A nanobody against a DUF35 domain-containing protein

A phenylalanine, set in a loop between two acidic residues and a pair of glycines, marks this site on a DUF35 domain-containing protein from Burkholderiales. All structures and binding outcomes here are computed, and none has been checked by experiment.

Target sequence: MTANDGETQEWQKCAHCGRAIPAMPRYPRAICDVCCALLTDASGRRVAFVNEDAFGGLTGFYVGTEPPEPYLLHECFIGAAVFHAQEGRFGGVVVQADLP

Starting nanobody, numbered sequentially along the chain: QVKLEESGGGLVQAGGSLRLSCAASGRGFSLYKIGWFRQTPGKERELVAAITTDGDDTHYADSVKGRFTISRDNAKSTVYLQMNSLKPEDTAVYYCAALLPGRRERYWGPGTQVTVSS

Computed backbone of the complex, before any changes:
């Protein structure tokens, strides 16, 4: 292990599955993209989130619907685990685990 | 509830500079992220620059990086866009927009025309 390998990229763990993701100090409980692909509403329907553009506009929708059916809440789930979607800085979406 | 008004537009020669201002009235200006957008006829508005609520971070479209600078003064409820090294392609109506983080509704000013002649 060399000093150069660890000093340019910080890492944290996905708050759901523990997989390594790039550090996001503003979002310490962020979950990874794989876990985001499992998110549902309270009834178990798959949901996903996007921003409208880099300025923001966090928007949820039910996956697989045409036209996309809006999901108007930011609360979302994987089984009994609870998460909230929020906009990240300038064009990102971040989903964080709620505290137990 | 925030109302926005842009000023500082006008006609300028290529290579010149302009400073746009976006003055806000109403309470809570410091809660809003602010963006500058521009629009040419027949096209959708495009984001030019954005600034966080407290001004600690900024974002720029690739076409303006290094030439435009966004800044804000929350005590004066004002956001600025310093536009240097202007090109004819920068000709557009410039709008400021306010958005509460996490919300979708954008509040817009009426816009100010910038015209860059060659």

The binder surrounds that residue, target Phe55, with Lys33, Phe37, Leu47, Ala50, Ala97, Leu99 and Arg106. Its CDR2 loop covers target Arg89 and Phe90, while its CDR3 arginines pair with target Glu52 and Asp53. Each design is compared with its parent, the best design so far.

The first design puts alanine in place of Gly35 and proline in place of Ala50, and predicted binding moves downward. In the parent, Gly35 of CDR1 grazes target Phe55, and Ala50 of CDR2 rests against target Phe55 and Phe90. The variant cannot be placed reliably. Crowding by the added methyl or backbone strain from proline could be responsible.

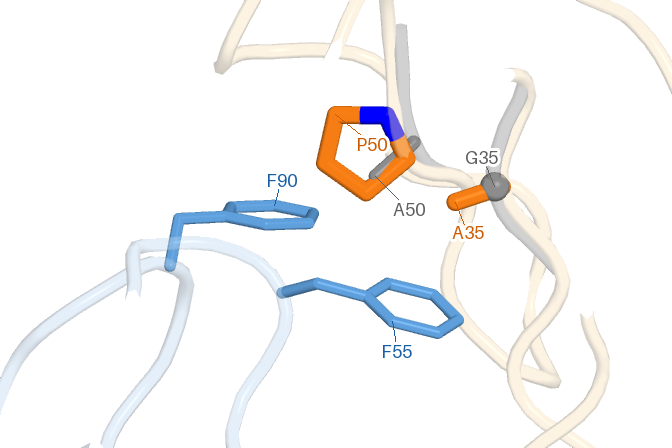
Proline 50 and alanine 35 are overlaid on the parent's pose near target Phe55 and Phe90, with old side chains gray, new ones orange and the target blue. Throughout, dashed lines are the polar contacts of just the one model drawn; the discussion ignores those that don't recur across predictions.

The outcome of asparagine in place of both Leu31 and Gly102, with glycine in place of Arg103, is an improvement in predicted engagement. Position 31 has no lasting contact either way. In CDR3, glancing contacts become hydrogen bonds: Asn102 bonds to target His74 and Glu87 and lies against Gln86, while Gly103 pairs backbone to backbone with target Leu58. These gains plausibly outweigh lost salt bridges to target Arg26 and Glu52. All three swaps are carried forward.

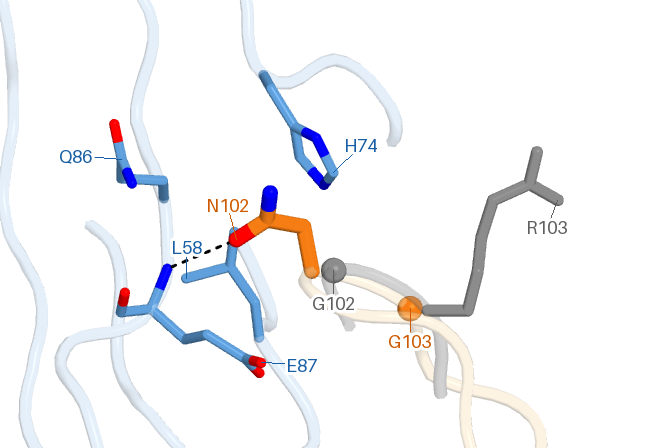
Asparagine 102 and glycine 103 appear with target Leu58, His74, Gln86 and Glu87.

With phenylalanine in place of both Thr52 and Leu99, and glutamate in place of Asp57, the design is predicted to rank far below the parent. Thr52 and Asp57 lie against target Arg89 and Phe90, and Leu99 against target Phe55 and Gly56. No dependable pose remains. Every replacement is larger, which suggests crowding around the target's rings.

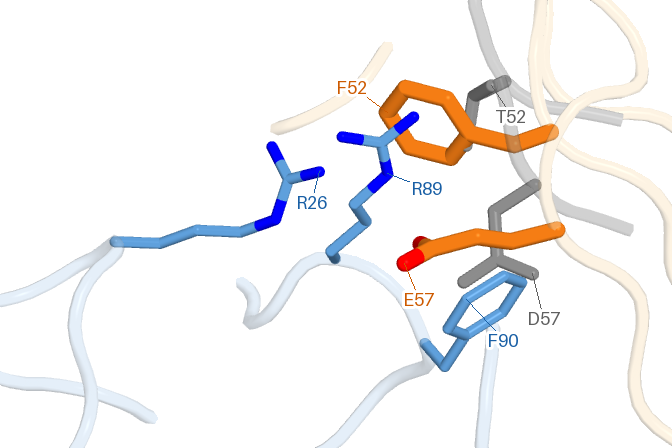
Glutamate 57 and phenylalanine 52 are shown with target Arg26, Arg89 and Phe90.

The modelled effect of phenylalanine in place of Lys33 and glutamate in place of Pro101 is strongly detrimental. Lys33 bonds to the backbone of target Phe55 and pairs with target Glu87, which Pro101 brushes. The variant's placement is uncertain, but removing a positive charge and adding a negative one beside that glutamate probably turns attraction into repulsion.

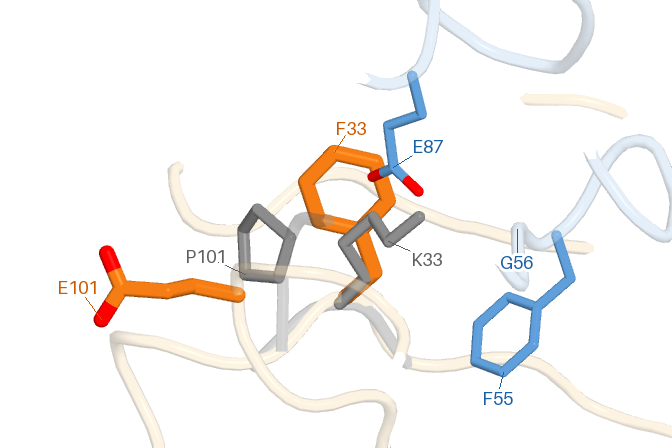
Phenylalanine 33 and glutamate 101 are overlaid on the parent's pose near target Phe55, Gly56 and Glu87.

According to the prediction, methionine in place of His59 and lysine in place of Arg106 make the binder much worse at holding the target. His59 covers target Ala54 and Phe90. Arg106 pairs with target Glu52 and Asp53, leans on Phe55 and bonds to the Gly56 backbone. No convincing complex emerges. Lysine keeps the charge but may lack the reach and multiple donors of arginine, though losing the histidine could also matter.

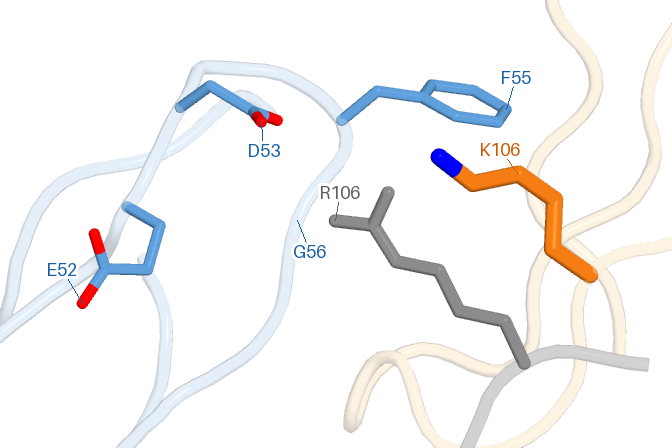
Lysine 106 is shown with target Glu52, Asp53, Phe55 and Gly56.

Methionine in place of Ala97 and glutamate in place of Arg106 send predicted binding sharply downward. Both parent residues touch target Phe55, and the variant finds no settled position. Methionine may take up room the ring needs, while glutamate would face the target's Glu52 and Asp53 with a like charge.

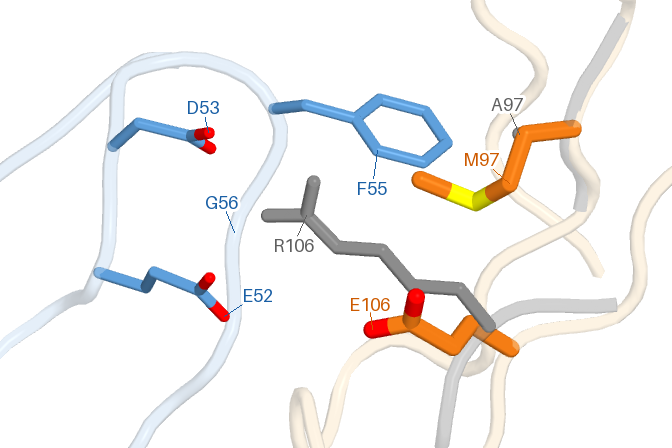
Glutamate 106 and methionine 97 are overlaid on the parent's pose near target Glu52, Asp53, Phe55 and Gly56.

The outcome of glutamate in place of Arg104 is a large loss in predicted engagement. This CDR3 arginine lies along target Leu58 and Thr59, and the single swap leaves no trustworthy pose. Although Arg104 has no salt bridge in the parent, target Glu52 is its partner in the starting design, so repulsion from that acidic neighborhood is a reasonable inference.

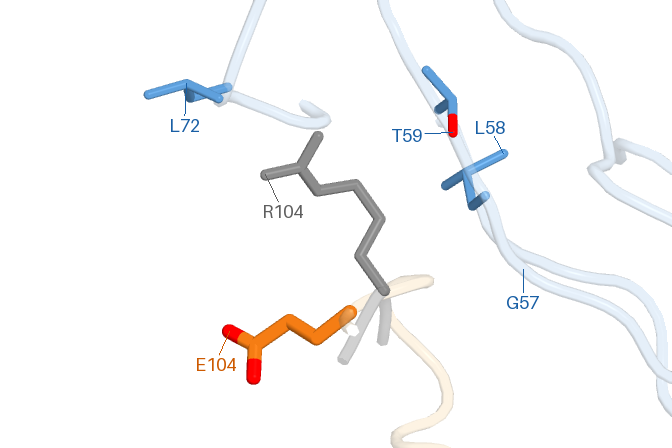
Glutamate 104 appears with target Gly57, Leu58, Thr59 and Leu72.

With tyrosine in place of Ala50, aspartate in place of Thr52 and glutamine in place of Gly103, the binder is expected to rank far below the parent. Gln103 retains the backbone bond to target Leu58. Binder Asp52 and Asp54 take over target Arg89 from Asp56, but binder positions 50, 52 and 59 all release target Phe90, with Tyr50 meeting target Phe55 instead. Lys33 also loses its salt bridge to target Glu87. The new charge pairs apparently cannot repay these losses.

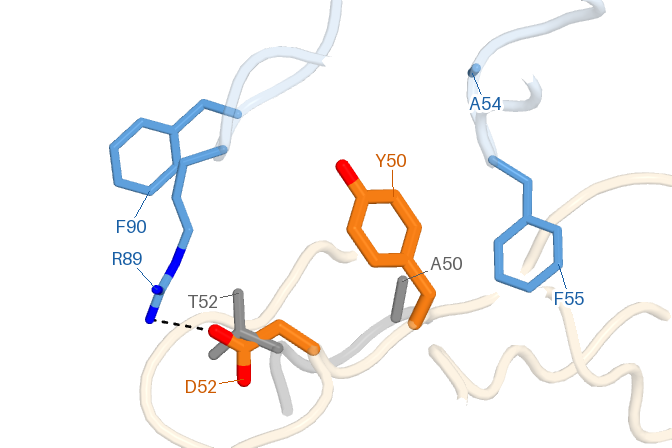
Tyrosine 50 and aspartate 52 are shown with target Ala54, Phe55, Arg89 and Phe90.

The computed effect of tyrosine in place of Gly103 is about neutral. The backbone bond to target Leu58 disappears, while the new ring settles against target His74 and binder Arg104 gains contact with target Gly57. The exchange seems roughly even, and the parent keeps its glycine.

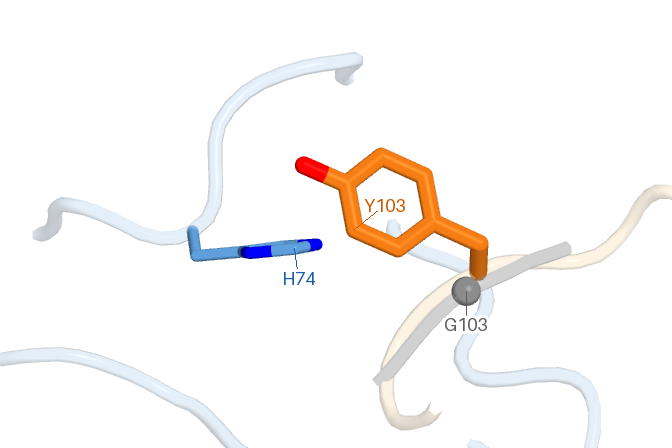
Tyrosine 103 is shown with target His74.

According to the prediction, isoleucine in place of Gly35 greatly weakens the binder's hold. Glycine only skims target Phe55, and the variant has no reliable placement. A branched side chain here probably fills space that the ring needs.

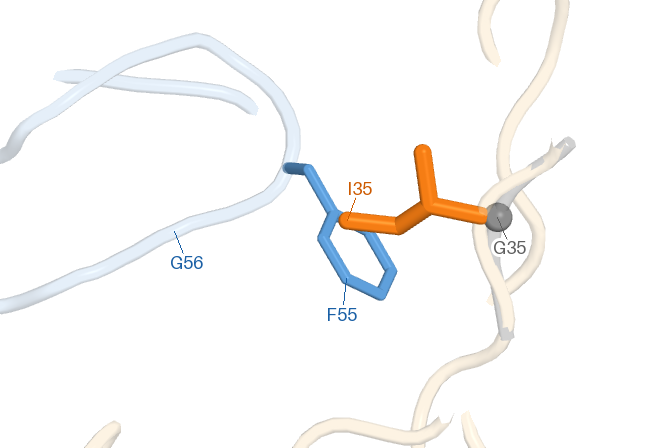
Isoleucine 35 is overlaid on the parent's pose near target Phe55 and Gly56.

Glycine in place of Ile51 and methionine in place of Asp57 move predicted binding downward. Position 51 loses a marginal contact with target Phe90. Met57 still touches that ring but cannot form a salt bridge with target Arg89, which gains binder Asp54 as a partner. Binder Ala50 and His59 come away from Phe90, perhaps because glycine loosens CDR2, although the swaps are not separated.

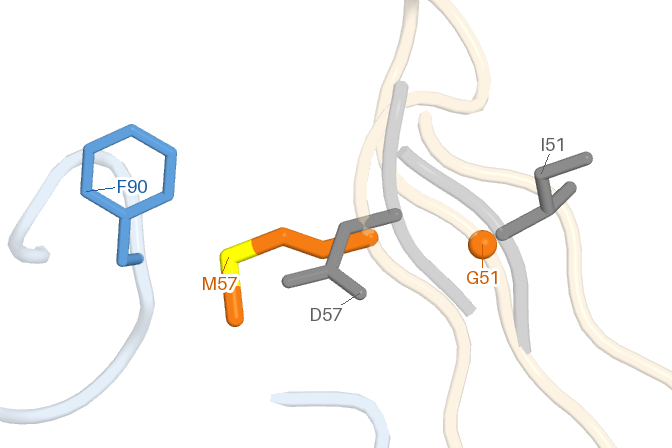
Methionine 57 and glycine 51 appear with target Phe90, with the parent overlaid on the new pose.

The outcome of glutamine in place of Leu99 is an improvement in predicted engagement. Leucine touches target Phe55 and Gly56, whereas glutamine keeps only Phe55. Elsewhere, Lys33 presses against target Glu87 and Arg104 bonds to the backbones of target Gly60 and Tyr71, though Ala97 loses its contact with target Phe55. The benefit may be indirect, with an uncharged polar side chain letting its neighbors settle. This design becomes the parent.

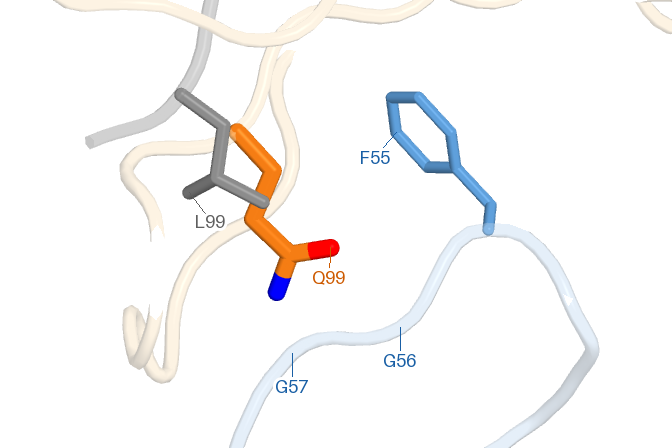
Glutamine 99 is shown with target Phe55, Gly56 and Gly57.

With serine in place of Thr52, lysine in place of Gln99 and tyrosine in place of Gly103, the binder is predicted to rank below the parent. Lys99 gains a salt bridge to target Glu87, but Ser52 hardly reaches target Phe90 and Tyr103 gives up the backbone bond to target Leu58. Binder Arg104 also loses its bonds to target Gly60 and Tyr71. Together these losses seem to exceed the gain.

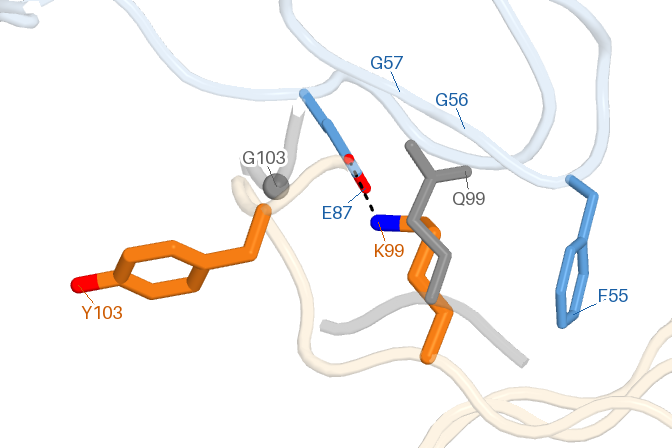
Lysine 99 and tyrosine 103 appear with target Phe55, Gly56, Gly57 and Glu87.

The modelled effect of methionine in place of Ile34 and valine in place of Pro101 is favorable. Position 34 of CDR1 only grazes target Phe55 either way. Val101 rests against target Glu87, which proline merely brushes, and binder Ala97 regains target Phe55. Closer packing may explain the gain, though neither swap can be credited alone. Both are carried forward.

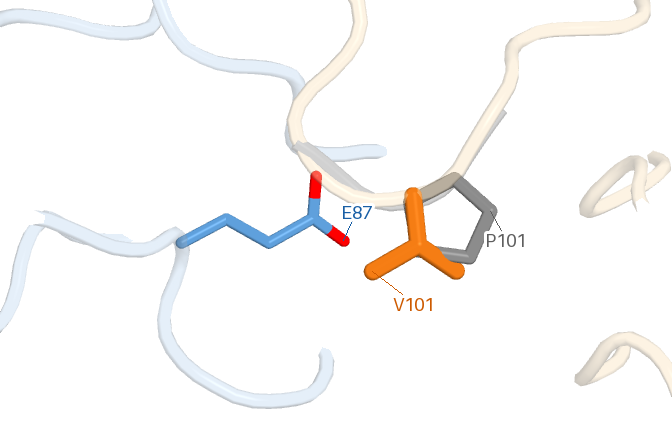
Valine 101 is shown with target Glu87.

According to the prediction, aspartate in place of Ala98 makes the binder much worse at holding the target. Either residue scarcely meets target Phe55, and the contacts, which show only gains elsewhere, do not explain the result. A charge may be poorly accommodated at the base of CDR3.

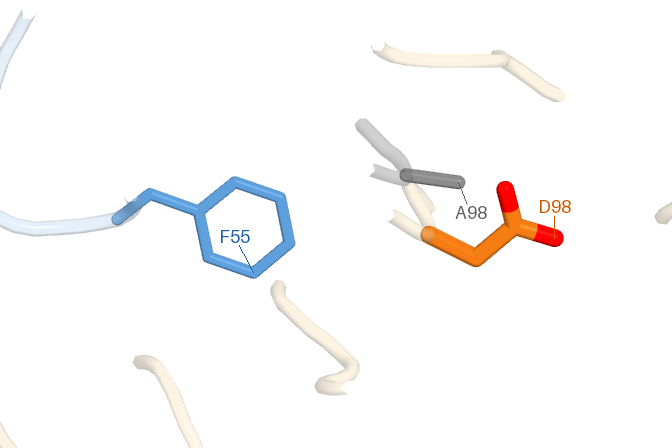
Aspartate 98 appears with target Phe55.

Lysine in place of Gln99, on its own, sends predicted binding sharply downward. Lys99 keeps target Phe55, adds Gly56 and pairs with Glu87. Binder Lys33 leaves that glutamate for target Ala54, Arg89 and Phe90, and Gly103 loses its bond to target Leu58. The second lysine appears to displace the first, disturbing the interface without adding a net salt bridge.

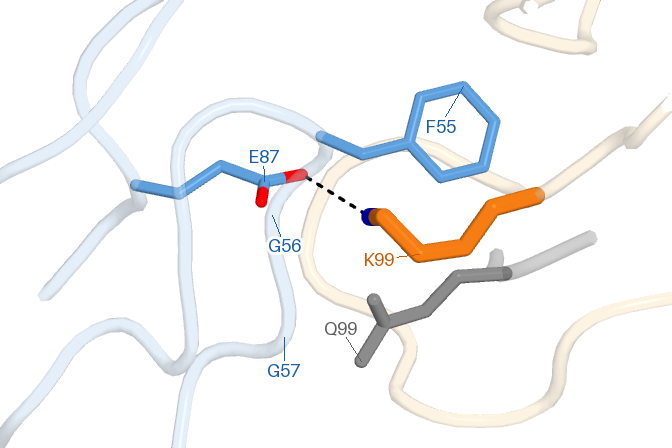
Lysine 99 is shown with target Phe55, Gly56, Gly57 and Glu87.

The outcome of tyrosine in place of Asp56, methionine in place of Ala97 and aspartate in place of Arg106 is a large loss in predicted engagement. In the parent, Asp56 pairs with target Arg89, Arg106 pairs with target Asp53, and Ala97 touches target Phe55. No credible pose survives, plausibly because both charge pairs vanish while methionine crowds the ring.

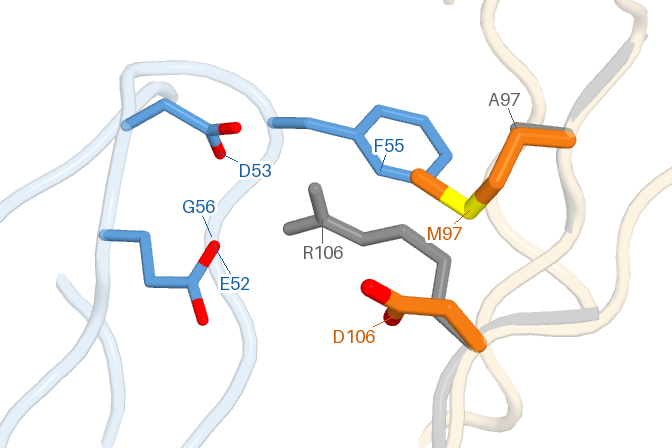
Aspartate 106 and methionine 97 are overlaid on the parent's pose near target Glu52, Asp53, Phe55 and Gly56.

The best design overall carries Asn31, Met34, Gln99, Val101, Asn102 and Gly103. It is predicted to bind far better than the start, with a confidently modelled interface.

Final sequence: QVKLEESGGGLVQAGGSLRLSCAASGRGFSNYKMGWFRQTPGKERELVAAITTDGDDTHYADSVKGRFTISRDNAKSTVYLQMNSLKPEDTAVYYCAAQLVNGRERYWGPGTQVTVSS

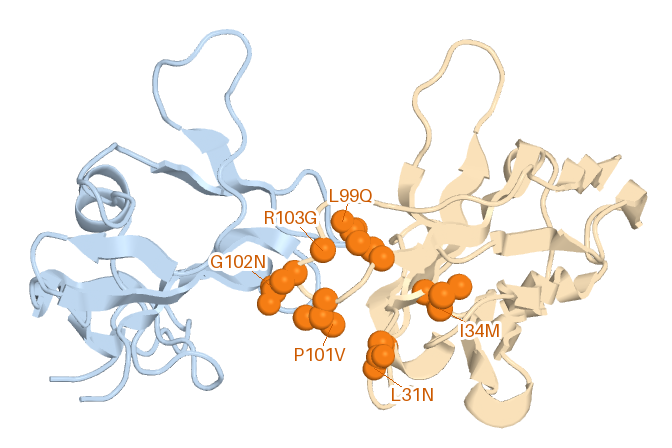
The final complex is shown with the target pale blue, the binder pale orange and the side chains that differ from the start as orange spheres.

The predictions favor a roomy pocket for target Phe55, walled by binder Phe37 and Leu47, with small residues at 35, 50 and 97 and uncharged glutamine at 99. Target Phe90 is best covered by binder Ala50, Thr52, Asp57 and His59. Around these rings, the favored charges are complementary: Lys33 for target Glu87, Arg106 for target Asp53, and aspartates at 56 and 57 for target Arg89. In CDR3, Val101 supplies packing, while Asn102, Gly103 and Arg104 hydrogen-bond to the target's backbone, though position 103 also tolerates tyrosine.

The predictions disfavor added bulk around either ring, most clearly at binder position 35, along with an acid at 98 or 104 and a competing lysine at 99. Every design that replaces Lys33 or Arg106 also fares badly in the models, although always in the company of other swaps.